# Minibinder variants against a Kingella MarR-family transcriptional regulator

Target sequence: METQTLMNKSPISEFDELCELCTLGQNLYAQWAKQNGFSANEFYVLYYLSMRSGSTQQEIAEEWSLPKQTVSAVCKQLHTKGLLQHSPGAADRREKRLSLTAHGKSVTLPMVEKLSAIEAQTAQQFGKENCTELIRQIRILLNLLADNMRA

Starting binder: SAENAAKAEAEFQKMYALFKEVKKLLKQNYEKAKKRAKEVGDMEGLARAAYLYFTVANSLFFLIRLLKQLLKQLYS

Co-folded model of the target and the binder:
């Protein structure tokens, strides 16, 4: 990553290092999705829709902080694969609501279940105290960031 | 215990609500950076704002999602 080649060990550098660790975590999920036949963005869309009865592309883009054109391209790819459909009963087709097909659910739900088992094992090893402390520290960090962004 | 599980869930929900607020602020900052790039050509400001929203917020969401699953498993 570019920031690693220019990084200084300062308080600002420590924040950048945290962001890089989050990106590492995201890359692990992306590699896992690829092993199951999907790009990371394809997996994000499939996962999101598995938890919903339907959604617009704008809702997907906002939830995952993805560019609209990226979501549009991914949805087209998934539709071509027979995994997405227009949401049944949508009143206004101009909204372009989408949902998983039966085939999309049959592919996605086993992936989500398998991933959940990996996360469960990780949870047992990480432990309650570490998990609780990390949540508290993330809340403190986010509160400081939000306060400074509003200033 | 049931009390401890409820307290942990409440703490997670406070953190998650704050994450959603930060994500809104980052999106608003990105939209302002787009306008500034059009008006005065500040492409570096746009690139930084895009990085924070499309990369950092997305990556942090994955960590937060993992923490939700960890709590669910630890208190189930």
């Amino acid at each position: 990553m570019e920031t690693q080649t220019l990084m200084n060990k300062s308080p600002i550098s420590e924040f950048d290092e945290l962001c890089e660790l989050c990106t590492l975590g995201q890359n692990l999920y992306a590699q896992w999705a690829k092993q199951n036949g999907f790009s990371a963005n394809e997996f994000y869309v499939l996962y999101y829709l598995s938890m919903r009865s339907g959604s617009t592309q704008q809702e997907i883009a906002e939830e995952w902080s993805l560019p609209k054109q990226t979501v549009s391209a991914v949805c087209k790819q998934l539709h071509t694969k027979g995994l997405l459909q227009h949401s049944p009963g949508a009143a206004d087709r101009r909204e372009k609501r989408l949902s998983l097909t039966a085939h999309g659910k049959s592919v996605t739900l086993p992936m989500v279940e398998k991933l959940s088992a990996i996360e469960a094992q990780t949870a047992q090893q990480f432990g309650k105290e570490n998990c609780t402390e990390l949540i508290r520290q993330i809340r403190i960090l986010l509160n400081l960031l939000a306060d400074n962004m509003r200033a | 215990s049931a009390e401890n599980a409820a307290k942990a869930e409440a703490e997670f929900q406070k953190m998650y609500a704050l994450f959603k607020e930060v994500k809104k602020l980052l999106k608003q900052n990105y939209e302002k950076a787009k306008k500034r790039a059009k008006e005065v050509g500040d492409m570096e400001g746009l690139a930084r704002a895009a990085y924070l929203y499309f990369t950092v917020a997305n990556s942090l969401f994955f960590l937060i999602r993992l923490l939700k699953q960890l709590l669910k498993q630890l208190y189930s």

The structures and binding effects described here, however plausible, were computed rather than measured.

## Trial 1: L74I

Binder L74, near the end of helix 2, lay against target A123, G127 and K128. Carrying L74I, the design was predicted to be a stronger binder than the start, and it became the current lead. The isoleucine met target C131, T132 and I135 and made a backbone hydrogen bond to K128. Its branching probably suited this largely nonpolar patch.

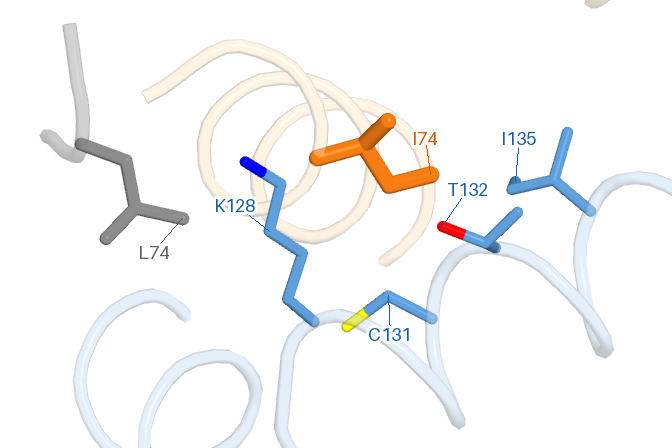
L74I near target K128, C131, T132 and I135, with the old binder laid onto the new pose, the old side chain gray, the new one orange and target residues blue. Throughout, dashed lines are the polar contacts of just the one model drawn; the text goes by what most predictions agree on, which may be fewer bonds.

## Trial 2: R65D

Binder R65 in helix 2 hydrogen-bonded to target Y47 and S116, touched L115 and formed a salt bridge with E119. The modelled interaction was essentially undisturbed by R65D, and the current lead stayed. Aspartate kept the Y47 bond but put a like charge beside E119, suggesting that the salt bridge contributed little.

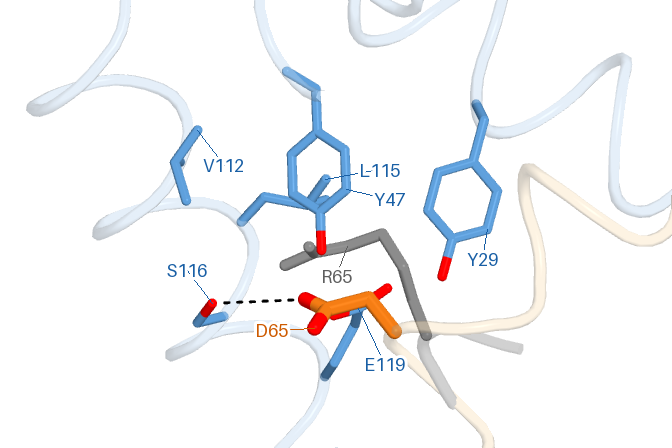
R65D with target Y47, L115, S116 and E119.

## Trial 3: E21L

Binder E21 in helix 1 formed a salt bridge with target R150. With E21L, the computed complex seemed about as tightly bound as the current lead, so the edit was dropped. Leucine only grazed target A146 and R150, and this charge pair also appeared dispensable.

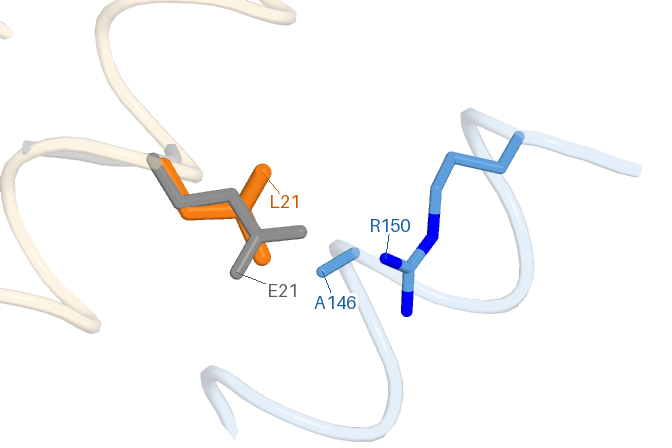
E21L with target A146 and R150.

## Trial 4: L52Y

Binder L52 in helix 2 scarcely reached target F15 and C19. The L52Y variant had higher predicted affinity than the current lead and replaced it. Tyrosine rested on both residues and hydrogen-bonded to target D16. Its reach may have helped, although contacts also shifted elsewhere, with binder N29 meeting target M149.

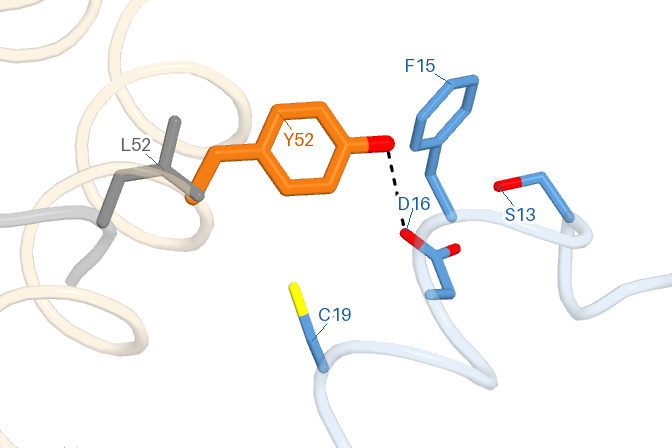
L52Y with target F15, D16 and C19.

## Trial 5: S59M+R65N+L71Y

In binder helix 2, S59 hydrogen-bonded to the backbone of target C22, R65 engaged target Y29, Y47, S116 and E119, and L71 touched target I135. Compared with the current lead, S59M+R65N+L71Y produced far looser predicted binding and was discarded. Methionine lost the backbone bond, asparagine kept only S116, and tyrosine added a hydrogen bond to target R139. Since position 65 had tolerated aspartate, replacing the small serine was a plausible cause, though it was not isolated.

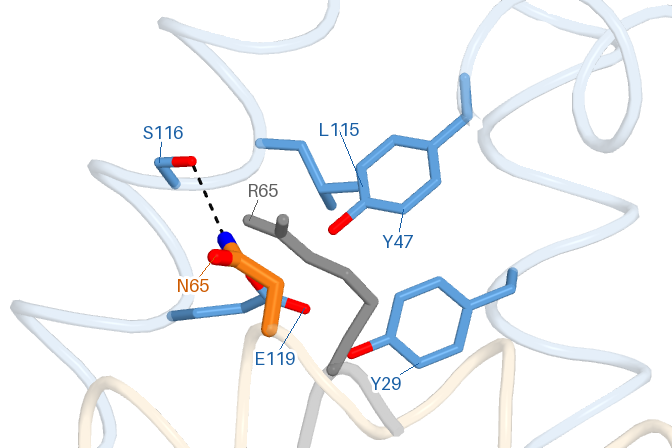
R65N with target Y29, Y47, S116 and E119.

## Trial 6: L70V

Binder L70 in helix 2 nestled against target C131, L134 and I135. Due to L70V, the modelled interaction was severely undermined, and the current lead kept leucine. Valine still met C131 and I135 but missed L134, suggesting that this hydrophobic site needed the longer side chain.

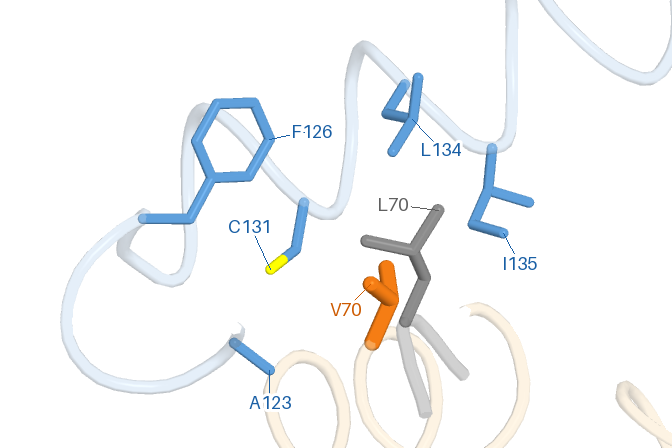
L70V with target C131, L134 and I135.

## Trial 7: L60W

Binder L60 in helix 2 leaned on target W64. Carrying L60W, the design was expected to bind more weakly than the current lead and was set aside. Tryptophan lost W64 and only brushed target C22, perhaps because its double ring could not fit in leucine's place.

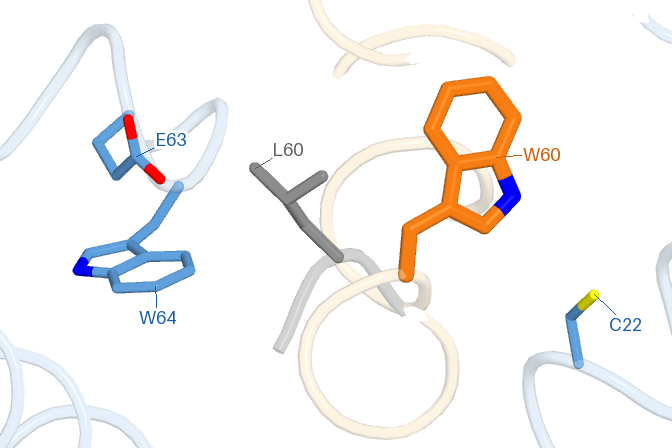
L60W with target C22, E63 and W64.

## Trial 8: Y16K

Binder Y16 in helix 1 hydrogen-bonded to target E63. With Y16K, the modelled complex seemed about as tightly bound, leaving the current lead in place. Lysine formed a salt bridge with the same glutamate, apparently an even exchange of polar contacts.

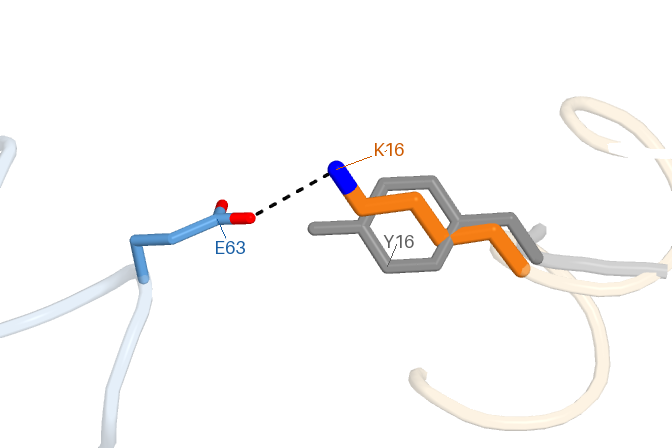
Y16K with target E63.

## Trial 9: F19M+L71Y+Q73M

Binder F19 in helix 1 grazed target L142. In helix 2, L71 touched target I135, and Q73 lay along target A123, Q124 and C131. The F19M+L71Y+Q73M variant roughly matched the current lead in predicted affinity and was not kept. Binder M19 remained marginal, Y71 added a hydrogen bond to target R139, and M73 reached target K128. Losing the salt bridge between binder E11 and target R139 may have offset these gains.

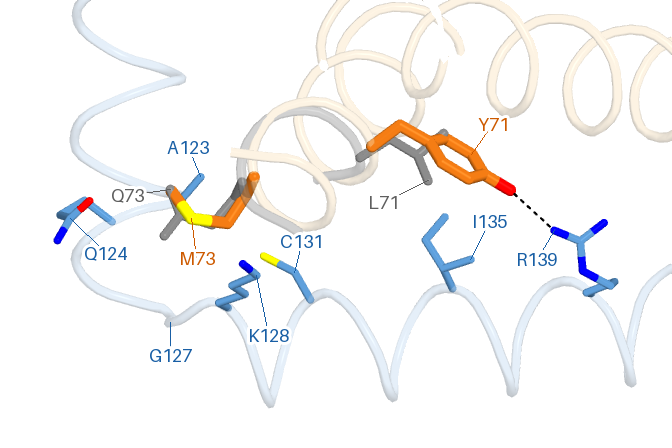
Q73M and L71Y with target A123, Q124, K128, C131, I135 and R139.

## Trial 10: F19M+Y52L+L60Y

Binder F19 skimmed target L142, binder Y52 contacted target F15, D16 and C19, and binder L60 touched target W64. Compared with the current lead, F19M+Y52L+L60Y produced tighter predicted binding, and all three edits were carried forward.

Methionine still hardly reached L142, the restored leucine kept only F15, and tyrosine retained W64 where tryptophan had not. Binder K23 gained hydrogen bonds to the backbone of target E62 and E63. These bonds or the aromatic pairing with W64 may have helped, but no edit could be credited alone. Tyrosine at binder position 52 was evidently not required.

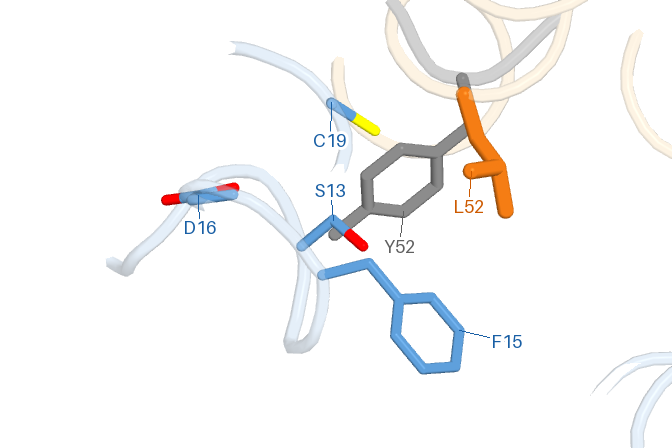
Y52L with target F15, D16 and C19.

## Trial 11: Q73Y

Binder Q73 lay along target A123, Q124 and C131. Carrying Q73Y, the binder was predicted to be little different from the current lead, which stayed. Tyrosine added target K128 while binder Q69 lost its hydrogen bond to target E119, possibly an even trade.

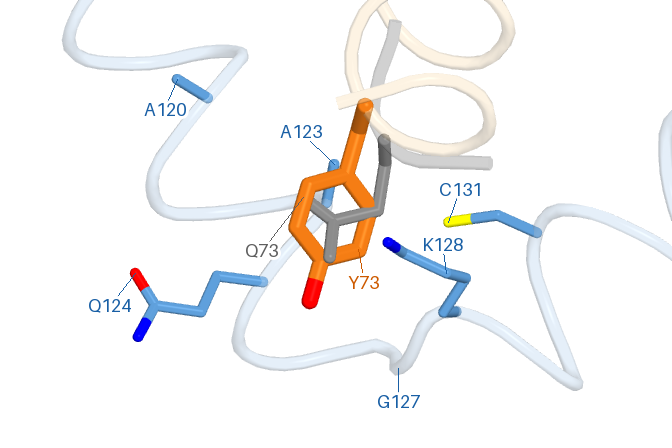
Q73Y with target A123, Q124, K128 and C131.

## Trial 12: L71M

Binder L71 rested on target I135. L71M left the computed interaction essentially undisturbed and was not adopted. Methionine made the same contact, so either nonpolar side chain seemed adequate.

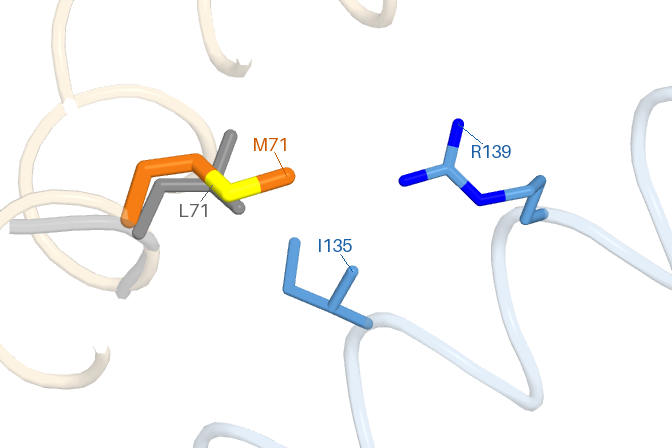
L71M with target I135 and R139.

## Trial 13: F61T+F62E+Q73V

In helix 2, binder F61 sat among target Y29, F43, Y44, Y47, W64 and L115. Binder F62 covered target C22, G25, Q26 and Y29, while binder Q73 touched target A123, Q124 and C131. With F61T+F62E+Q73V, the modelled complex seemed far more loosely bound than the current lead, and the edits were rejected.

Threonine reached only target E63 and W64, glutamate lay among target Y29, Y44 and W64, and valine added target K128. Removing both rings and placing a charge in an aromatic pocket probably outweighed the glutamate's hydrogen bond to Y44.

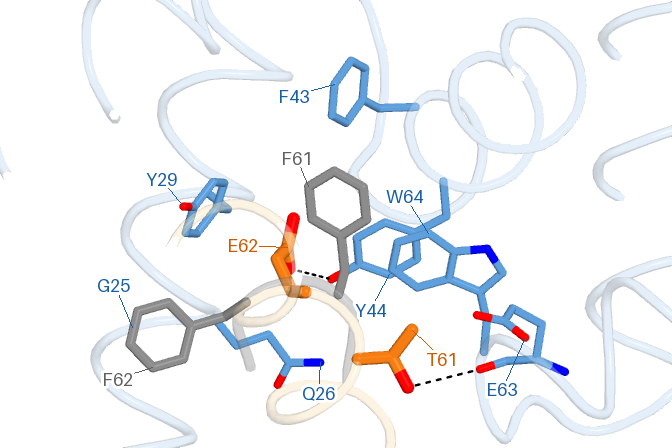
F61T and F62E with target Q26, Y29, Y44, E63 and W64.

## Trial 14: K23R+F61S+S76T

Binder K23 in helix 1 hydrogen-bonded to target S65 and the backbone of E62 and E63. Binder F61 filled the aromatic pocket, and the binder's terminal S76 made a backbone hydrogen bond to target K128. The K23R+F61S+S76T variant fell far below the current lead in predicted affinity and was dropped. Arginine lost the E62 bond, threonine kept K128, and serine touched only target Y44 and W64. The vacated pocket was the likeliest cause, although F61 was not changed alone.

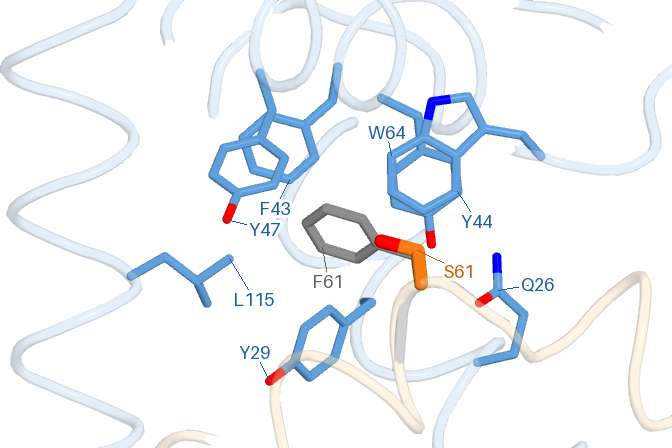
F61S with target Y29, F43, Y44, Y47, W64 and L115.

## Trial 15: L25F+N58E+I74R

Binder L25 in helix 1 touched target A146, M149 and R150. In helix 2, N58 made a backbone hydrogen bond to target Q26, and I74 met target C131, T132 and I135. Compared with the current lead, L25F+N58E+I74R produced much looser computed binding and was not retained. Phenylalanine lost A146, glutamate only grazed Q26, and arginine kept just T132 while approaching target R139. Lost packing and charge repulsion were plausible contributors, but their shares could not be separated.

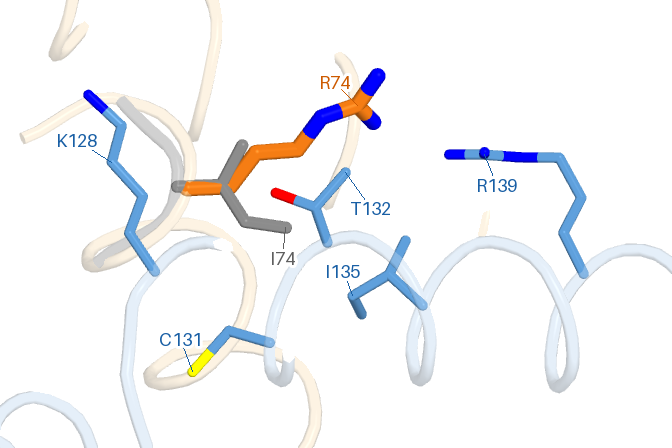
I74R with target C131, T132, I135 and R139.

## Trial 16: I74V

Binder I74 sat against target C131, T132 and I135. Carrying I74V, the design was expected to bind much like the current lead, which kept isoleucine. Valine lost I135 but held the others, suggesting that a smaller beta-branched side chain sufficed.

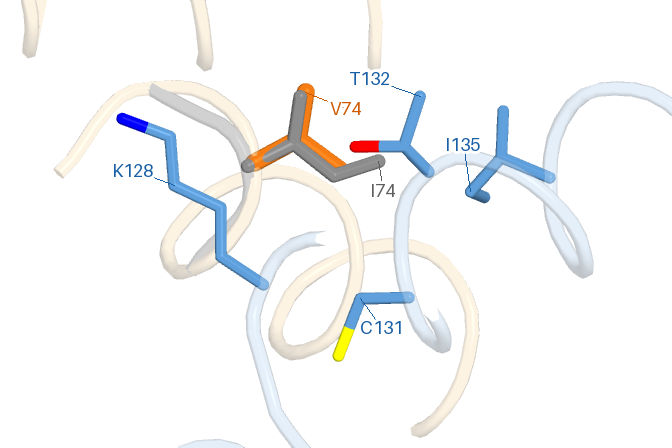
I74V with target C131, T132 and I135.

## Trial 17: I64T+L67V+Q73E

In binder helix 2, I64 had no consistent target contact, L67 touched target I138, and Q73 met target A123, Q124 and C131. The predicted interaction was largely undisturbed by I64T+L67V+Q73E, and the current lead stood. Threonine brushed target W64, valine shifted to target I135, and glutamate kept glutamine's partners. These positions appeared to tolerate modest changes.

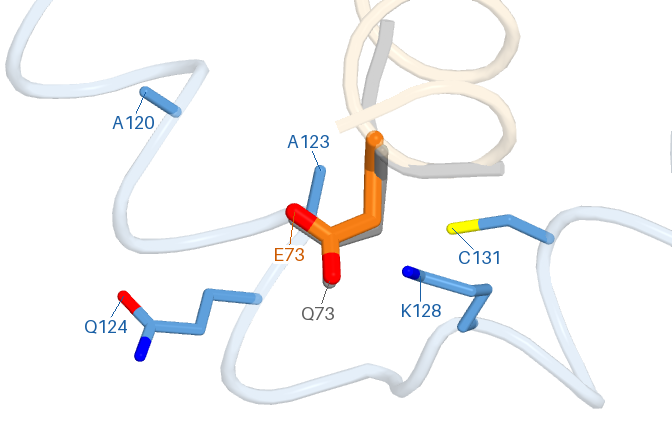
Q73E with target A123, Q124 and C131.

## Trial 18: L26W+L52F+Q73D

Binder L26 in helix 1 touched target M149, binder L52 touched target F15, and binder Q73 met target A123, Q124 and C131. With L26W+L52F+Q73D, the computed complex seemed far more loosely bound than the current lead, and the edits were discarded. Tryptophan added target F15 and L145, phenylalanine added target C19, and aspartate lost Q124. The contacts did not clearly explain so large a drop, though crowding around F15 or aspartate's poor helix propensity may have contributed.

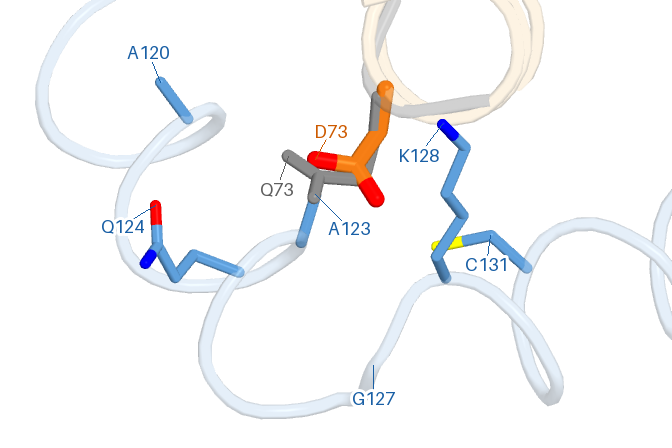
Q73D with target A123, Q124 and C131.

## Resulting design: F19M+L60Y+I74 in place of L74

The best design overall came from trial 10 and differed from the start by F19M+L60Y+L74I. It ranked far above the start in predicted binding, and its interface was modelled with confidence.

Final binder: SAENAAKAEAEFQKMYALMKEVKKLLKQNYEKAKKRAKEVGDMEGLARAAYLYFTVANSYFFLIRLLKQLLKQIYS

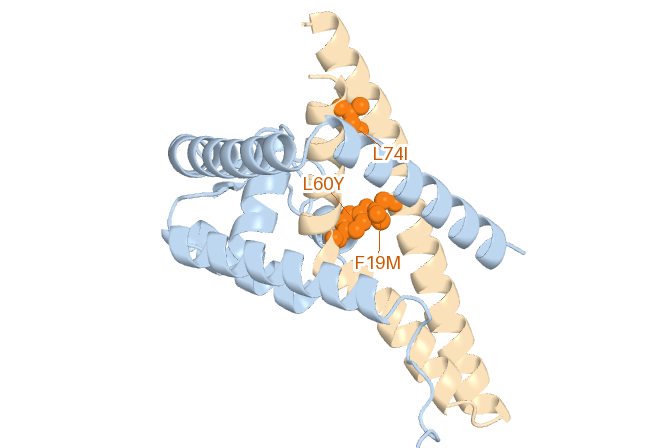
The whole final complex, with the target pale blue, the binder pale orange and the side chains that differ from the start as orange spheres.

## What the target wanted from a binder

The predictions favored hydrophobic packing along binder helix 2. The clearest single case was L70, where leucine reached target L134 and valine fell short. Position 74 did best with isoleucine or valine against target C131 and T132. Combined edits pointed to keeping F61 in the target's aromatic pocket and, less firmly, F62 beside it and a small serine at 59. At position 60, leucine or tyrosine maintained contact with target W64.

Binder positions 16, 21, 65, 71 and 73 accepted some substitutions with little predicted effect, and individual salt bridges seemed to matter less than fit. The predictions argued against shortening L70 or placing tryptophan at 60. On the evidence of combined edits only, they also disfavored polar residues at 61 and 62, methionine at 59, arginine at 74, and large rings at both 26 and 52.